# Side-chain replacements in a nanobody against a monooxygenase

The target is an antibiotic biosynthesis monooxygenase from Roseobacteraceae.

Target sequence: MQDTTQNHVMETVLFKLKDGVTTDAFLKAAEASVTYVENCSGFISRRLSGAAGTQWVETIEWASLADAEAASAGLAAAEGIGDFLAAVDETSVAMHHTQVQLSLR

Starting nanobody (VHH) binder, numbered sequentially rather than by an antibody scheme: EVQLVESGGGLVQPGGSLRLSCAASGGTFSISVVGWFRQAPGKEREFVAAIARLNGETAYADSVKGRFTISADNSKNTAYLQMNSLKPEDTAVYYCAKLGRLTFSDWGQGTLVTVSS

The predicted pose of the binder on its target:
Amino acid sequence: MQDTTQNHVMETVLFKLKDGVTTDAFLKAAEASVTYVENCSGFISRRLSGAAGTQWVETIEWASLADAEAASAGLAAAEGIGDFLAAVDETSVAMHHTQVQLSLR
Amino acid sequence: EVQLVESGGGLVQPGGSLRLSCAASGGTFSISVVGWFRQAPGKEREFVAAIARLNGETAYADSVKGRFTISADNSKNTAYLQMNSLKPEDTAVYYCAKLGRLTFSDWGQGTLVTVSS
């Protein structure tokens, strides 16, 4: 059954942490983003992978591109998000939105 | 290569209004989430408002709710910040930026808003 994924979008964000930020410190800061993202309209799933000193990858599945955009618009106003955003090396960030074409279990 | 250019700043009396514009040029984007930030002298840059241009969803800092309205004209790749009931504490350089998941990028040069009698 694929009819519920027809408009689904994968949001993929590639980034690195600022020098000196440990994996544990980053994951503690990311707790605010977990609460925010889970309560966003259209949220389906999220994976965040990486380690300090390496490439990080975040993938979020959204019900639509509009849902992904609305979540981005609200992020700067989310409670407690400042430490999470400050940990990221802004110059390293690349973001992609791609339509889900095939989904297997 | 997206460049954001702010305009519309100026001197205005308390209680007055201004409309700021944030125009995008260069590059092609498939997503456009734009935000306004401001920085008063000696203070850190702070969030003001954001809009997801695809469906019009907005977010505002508490200090400006009810007074400021963000909007967009998607045909012109432009976002607007209507600022009403301006107060001296709204005095700042106003910047627009592209909002991504984890960062704010493509900052404009800023436009100065001065609210004073």

All structures are computed models, and the binding outcomes drawn from them are predictions rather than measurements.

## A50L

The first variant replaces binder Ala50, a CDR2 residue resting against target Ala73, with leucine. Predicted binding deteriorates sharply. The variant has no reliable placement on the target, possibly because there is room here for little more than a methyl group. The starting design remains the parent sequence, the best design so far and the basis of the next variant.

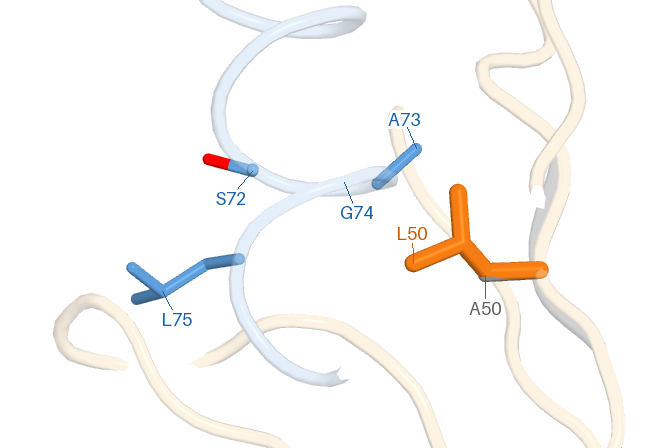
A50L is overlaid on the parent pose near target Ser72, Ala73, Gly74 and Leu75, with the old side chain gray, the new one orange and target residues blue. These views use one predicted model apiece and draw its polar contacts as dashes; the text goes by what most predictions agree on, which may be fewer bonds.

## S32N

Binder Ser32, in CDR1, only grazes target Glu69. Introduced into the parent sequence, S32N produces a predicted loss in binding and is discarded. Asparagine both lies against Glu69 and forms a hydrogen bond with it, so the contacts do not explain the loss.

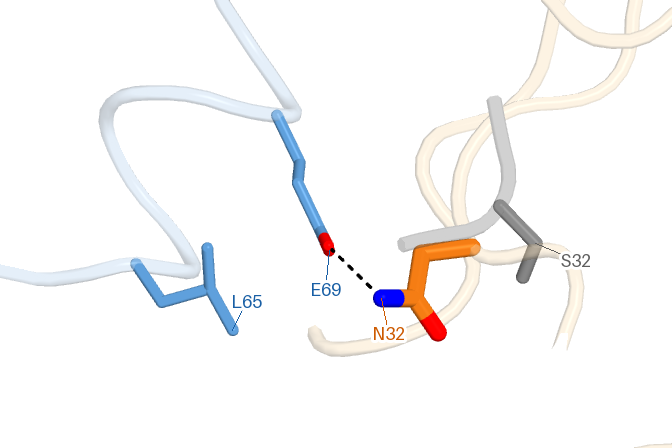
S32N is shown beside target Leu65 and Glu69.

## L99V

In CDR3, binder Leu99 makes marginal contact with target Ser72. With valine in its place, the binder is expected to bind more tightly, and L99V enters the parent sequence.

Val99 lightly touches target Ser72 and Ala76. Elsewhere, binder Ser32 settles against target Glu69, while binder Asp62 approaches the similarly charged target Glu79. The shorter side chain may let the binder seat better along this helical surface.

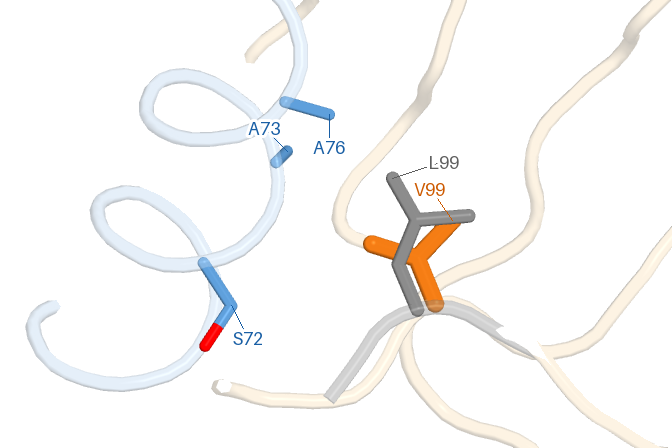
L99V is shown with target Ser72, Ala73 and Ala76.

## N55S

Binder Asn55, in CDR2, lies against target Ala66. Versus the parent sequence, the N55S variant is predicted to be an about equally good binder, and it is not carried forward. Serine only brushes target Ala66 and Ala70, which suggests that the closer contact of asparagine contributes little.

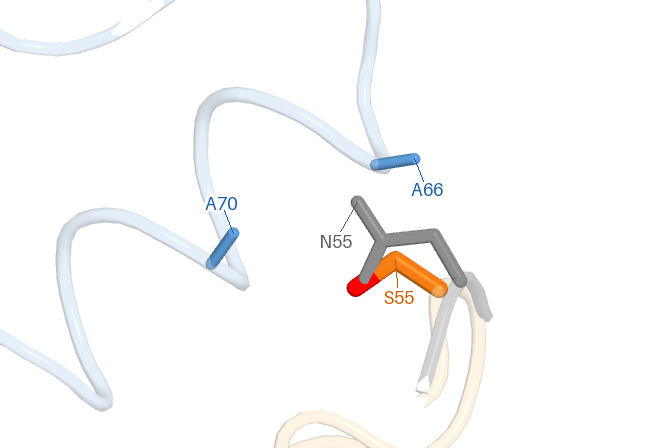
N55S is shown next to target Ala66 and Ala70.

## V99R

Binder Val99 skims target Ser72 and Ala76. The replacement modeled here is V99R, and it appears to impair binding severely. No dependable pose emerges, perhaps because a long, charged side chain cannot be accommodated so near the target helix. Valine stays.

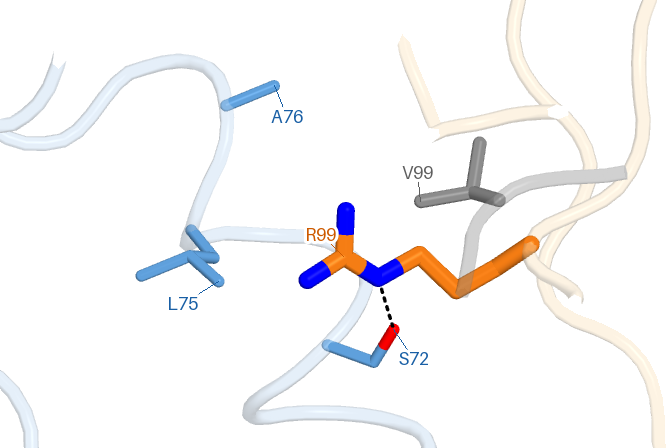
V99R is shown with target Ser72, Leu75 and Ala76.

## L102T

Binder Leu102, in CDR3, sits in a hydrophobic patch formed by target Val13, Phe15, Phe84, Val88 and Val93. After L102T, the binder is predicted to hold the target more loosely than the parent sequence does. Threonine keeps only the contact with Phe84, and is probably too short and polar to cover the patch. Leucine is retained.

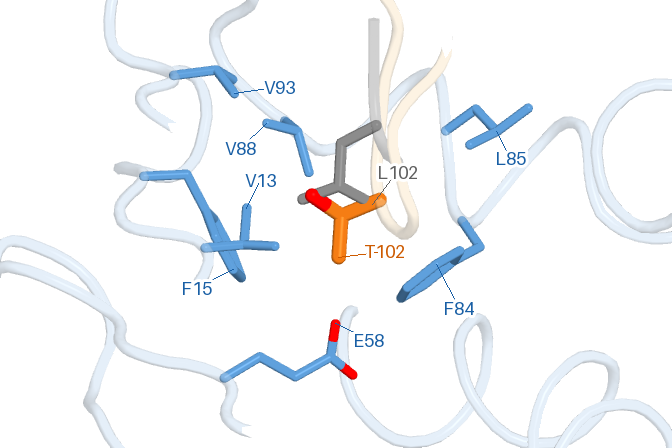
L102T is shown among target Val13, Phe15, Glu58, Phe84, Leu85, Val88 and Val93.

## L54Y

Binder Leu54, in CDR2, rests on target Leu65, Ala66 and Glu69. Computed binding deteriorates after L54Y, and the variant is set aside. Tyrosine contacts only Ala66, and binder Ala52 loses its contact with target Ala70. The bulky ring may fit this helix poorly and displace the neighboring part of the loop.

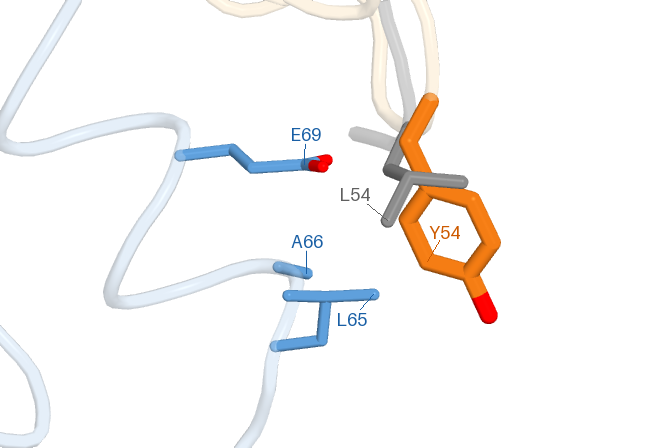
L54Y is shown against target Leu65, Ala66 and Glu69.

## L54I

The same binder leucine, lying on target Leu65, Ala66 and Glu69, now becomes its isomer. Introduced into the parent sequence, L54I produces a loss in predicted binding and is not kept. Isoleucine touches the same residues, and binder Arg101 gains a contact with target Leu75. These contacts leave the loss unexplained, although branching nearer the backbone could suit the loop less well.

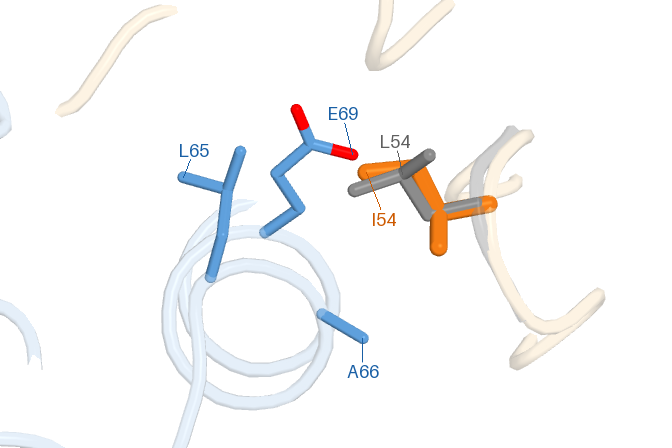
L54I is shown with target Leu65, Ala66 and Glu69.

## V99Y

This variant puts tyrosine in place of binder Val99, which lightly touches target Ser72 and Ala76. With V99Y, the binder is expected to bind more loosely, so valine remains.

Tyrosine presses against both residues and donates a hydrogen bond to the Ala76 backbone. However, binder Leu102 loses target Val93, and binder Phe104 loses Ala76. The ring seems to gain its contacts at the expense of its CDR3 neighbors.

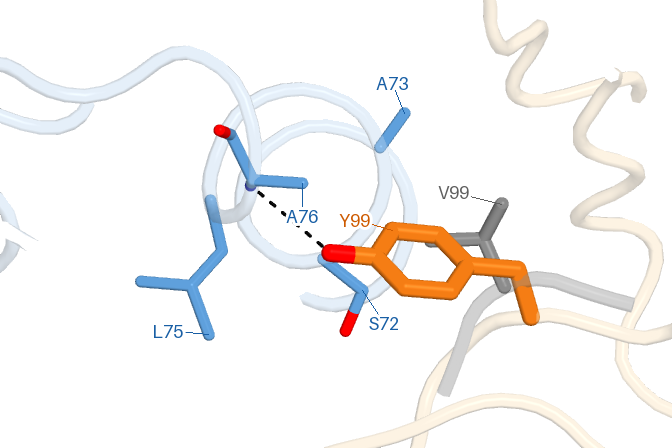
V99Y is shown beside target Ser72, Ala73, Leu75 and Ala76.

## A59Y

Binder Ala59, in CDR2, just reaches target Ala73, Gly74 and Ala77. Versus the parent sequence, A59Y is predicted to bind about equally well, and it is not adopted. Tyrosine lies over Ala73 and Gly74 and forms a hydrogen bond to the backbone of target Ala70. The cost of ordering and desolvating the side chain may cancel these gains.

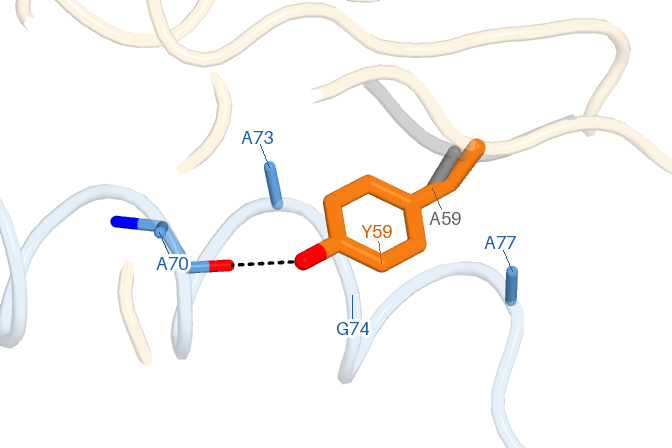
A59Y is shown with target Ala70, Ala73, Gly74 and Ala77.

## I51A/R53K

Two binder CDR2 residues change together: Ile51, which grazes target Ala73, and Arg53, which has no persistent target contact. When modeled, I51A/R53K appears to impair binding greatly, and both replacements are dropped. The binder cannot be placed with confidence. Losing the isoleucine may weaken internal support for the loop, but the effects of the pair cannot be separated.

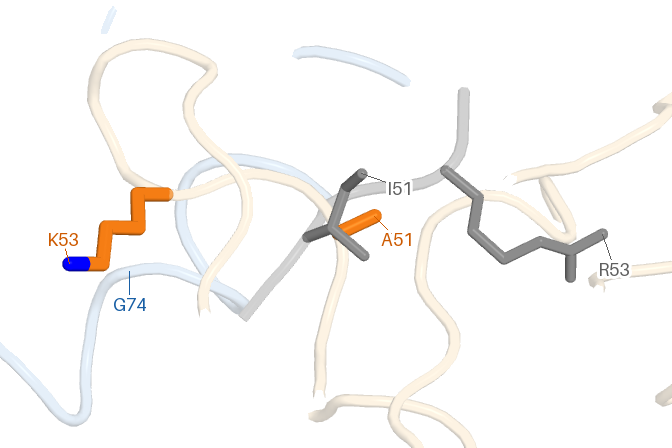
I51A/R53K is shown near target Gly74.

## V33F/R101P

Binder Val33, in CDR1, contacts target Glu69 and Ala73. Binder Arg101, in CDR3, forms salt bridges with target Glu11 and Glu58, touches target Val13 and lies near the positive charge of target Arg46. After V33F/R101P, the binder is predicted to hold the target far more loosely than the parent sequence, which stays unchanged.

There is no trustworthy pose to inspect. Crowding by phenylalanine, loss of the salt bridges or the backbone restriction of proline could each contribute.

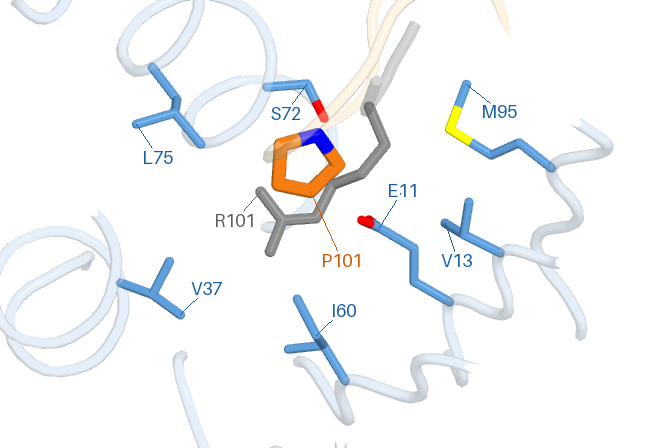
R101P is shown with target Glu11, Val13, Val37, Ile60, Ser72, Leu75 and Met95.

## V99E

Glutamate now replaces binder Val99, at the fringe of target Ser72 and Ala76. Predicted binding deteriorates, and valine is again kept.

Glu99 rests against Ser72. Binder Arg101 gains a hydrogen bond to that serine and moves clear of target Arg46, but loses its salt bridge with target Glu58. Since leucine, arginine, tyrosine and glutamate all trail valine, position 99 seems to prefer a compact, nonpolar side chain.

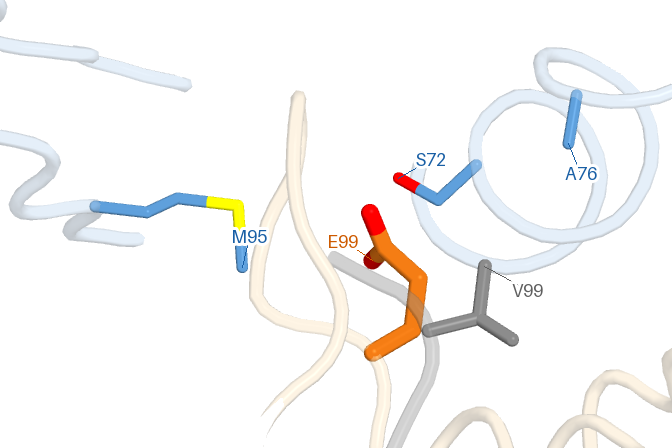
V99E is shown with target Ser72, Ala76 and Met95.

## G100L

Binder Gly100, in CDR3, has only a glancing contact with target Met95. Introduced into the parent sequence, G100L produces essentially no net change in computed binding, and glycine stays. Leucine meets Met95 more fully, but binder Phe104 loses its contact with target Leu85, so one hydrophobic contact may simply be traded for another.

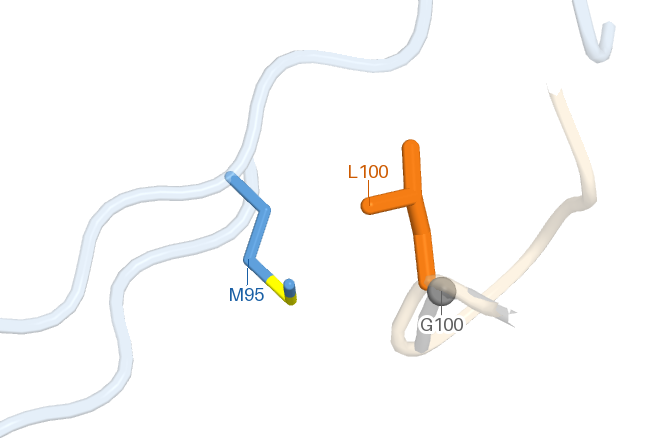
G100L is shown beside target Met95.

## L54R/F104Y

Binder Leu54 lies on target Leu65, Ala66 and Glu69, while binder Phe104, in CDR3, lies on target Ala76 and Leu85. With L54R/F104Y, the binder is expected to bind more tightly, and both replacements join L99V in the parent sequence.

Arg54 preserves the contacts of leucine and adds a salt bridge with Glu69, while Tyr104 preserves those of phenylalanine. Unlike the tyrosine and isoleucine tried at position 54, arginine combines a flexible hydrocarbon stem with a charge complementary to the target. This is a plausible source of the gain, but neither replacement is tested alone.

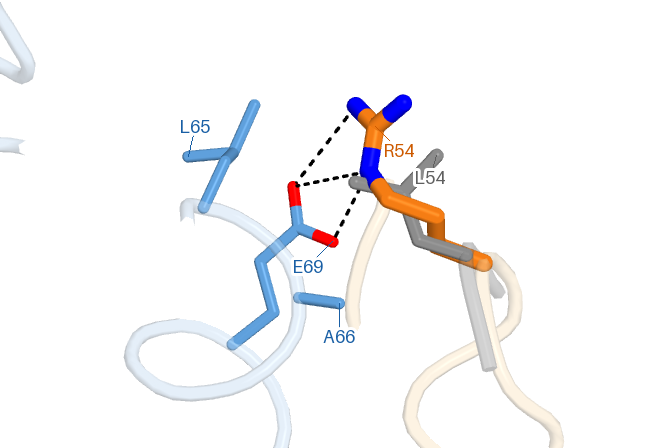
L54R is shown against target Leu65, Ala66 and Glu69.

## R101W

In the current parent sequence, binder Arg101 forms a salt bridge with target Glu11 and touches target Val13. Versus that parent, R101W is predicted to be much the stronger binder, and it is carried forward.

Tryptophan nestles between the target's strand residues Glu11, Val13, Glu58 and Ile60 and its helical residues Tyr36, Val37, Ala71 and Leu75. It also makes a hydrogen bond to Glu58 and a backbone hydrogen bond to target Ser72. The indole probably fills a largely hydrophobic pocket while satisfying its own polar NH group. That appears to outweigh losing the salt bridge, along with the contacts of binder Leu102 with target Val13 and binder Tyr104 with target Ala76.

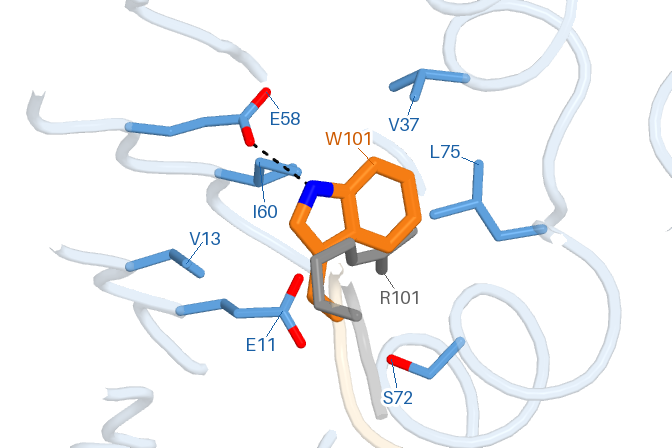
R101W is shown among target Glu11, Val13, Val37, Glu58, Ile60, Ser72 and Leu75.

## L102Y

Binder Leu102 now contacts target Phe15 and Phe84. The modeled replacement is L102Y, and it appears to impair binding, so leucine stays.

Tyrosine keeps those contacts and also reaches target Val13, Glu58, Leu85 and Val88, with a hydrogen bond to Glu58. Binder Trp101 comes to lie against target Ser72, but loses its backbone hydrogen bond there and its packing against Glu58. The adjacent rings may compete for space, whereas threonine is probably too small for this site.

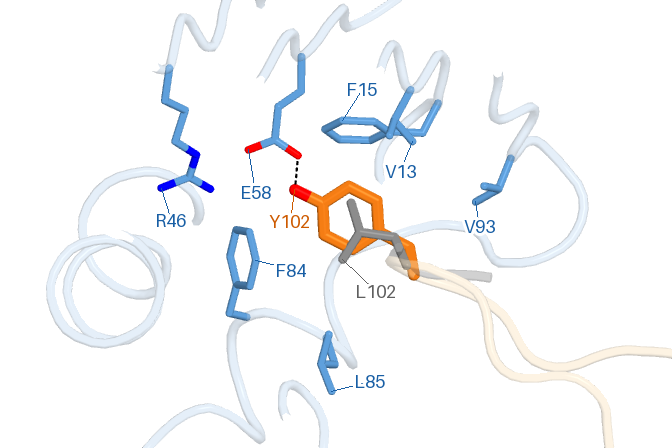
L102Y is shown with target Val13, Phe15, Arg46, Glu58, Phe84, Leu85 and Val93.

## R54H/Y104K

Binder Arg54 rests on target Leu65 and Ala66 and pairs with target Glu69, while binder Tyr104 brushes target Ala76 and Leu85. After R54H/Y104K, the binder is predicted to hold the target far more loosely than the parent sequence does, and the variant is discarded.

Its position on the target is uncertain. The shorter, mostly neutral histidine may forfeit the salt bridge, and lysine may bring a charge to a nonpolar surface, but neither can be singled out.

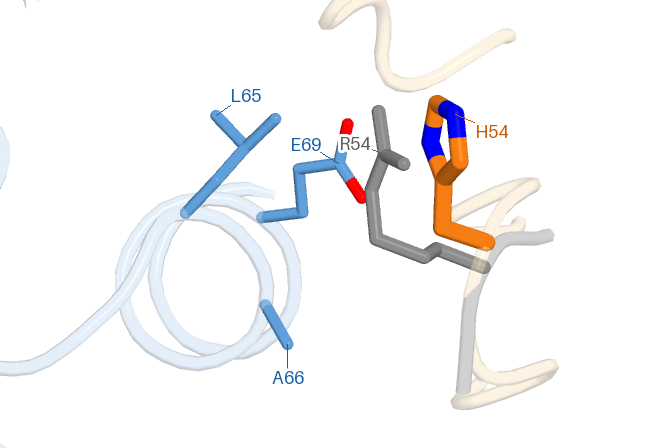
R54H is shown beside target Leu65, Ala66 and Glu69.

## The combined design: L54R/L99V/R101W/F104Y

The best design overall carries L54R/L99V/R101W/F104Y. It is predicted to bind far better than the starting nanobody, and its interface is modeled with confidence.

Final sequence: EVQLVESGGGLVQPGGSLRLSCAASGGTFSISVVGWFRQAPGKEREFVAAIARRNGETAYADSVKGRFTISADNSKNTAYLQMNSLKPEDTAVYYCAKVGWLTYSDWGQGTLVTVSS

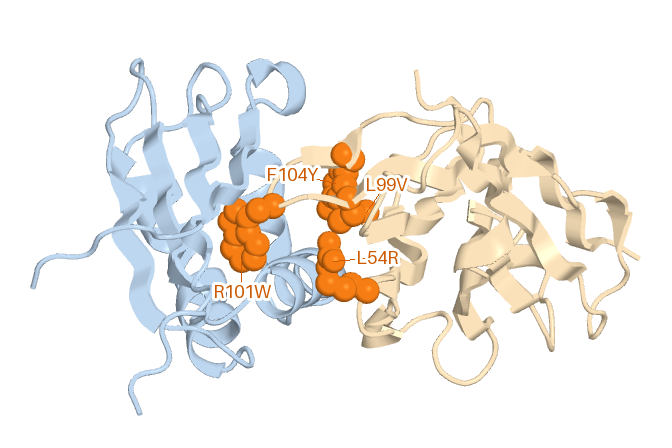
The whole final complex is shown with the target pale blue, the binder pale orange and the side chains of L54R/L99V/R101W/F104Y as orange spheres.

The predictions favor a binder that anchors CDR3 between the target's strands and helices. Tryptophan at binder position 101 gives the largest predicted gain, combining broad packing with a hydrogen bond to target Glu58. Beside it, position 102 favors leucine over threonine or tyrosine against target Phe15 and Phe84, and position 99 favors compact, nonpolar valine.

Along the helical surface from target Leu65 to Ala77, the modeled interface rests on binder Ser32, Val33, Phe47, Ala50, Ala52, Arg54, Asn55 and Glu57. The small residues at positions 32 and 50 are preferred to the larger ones tried. Arginine at 54, facing target Glu69, is favored together with tyrosine at 104, while positions 55, 59 and 100 tolerate the replacements tried without benefit.

The predictions argue against bulk at binder position 50, long or charged side chains at 99, and tyrosine or isoleucine at 54. They also disfavor I51A/R53K, V33F/R101P and R54H/Y104K as pairs. More generally, they favor a larger side chain where the target appears to have room for it, as at position 101, and give little reward for new contacts that displace those of a well-placed neighbor.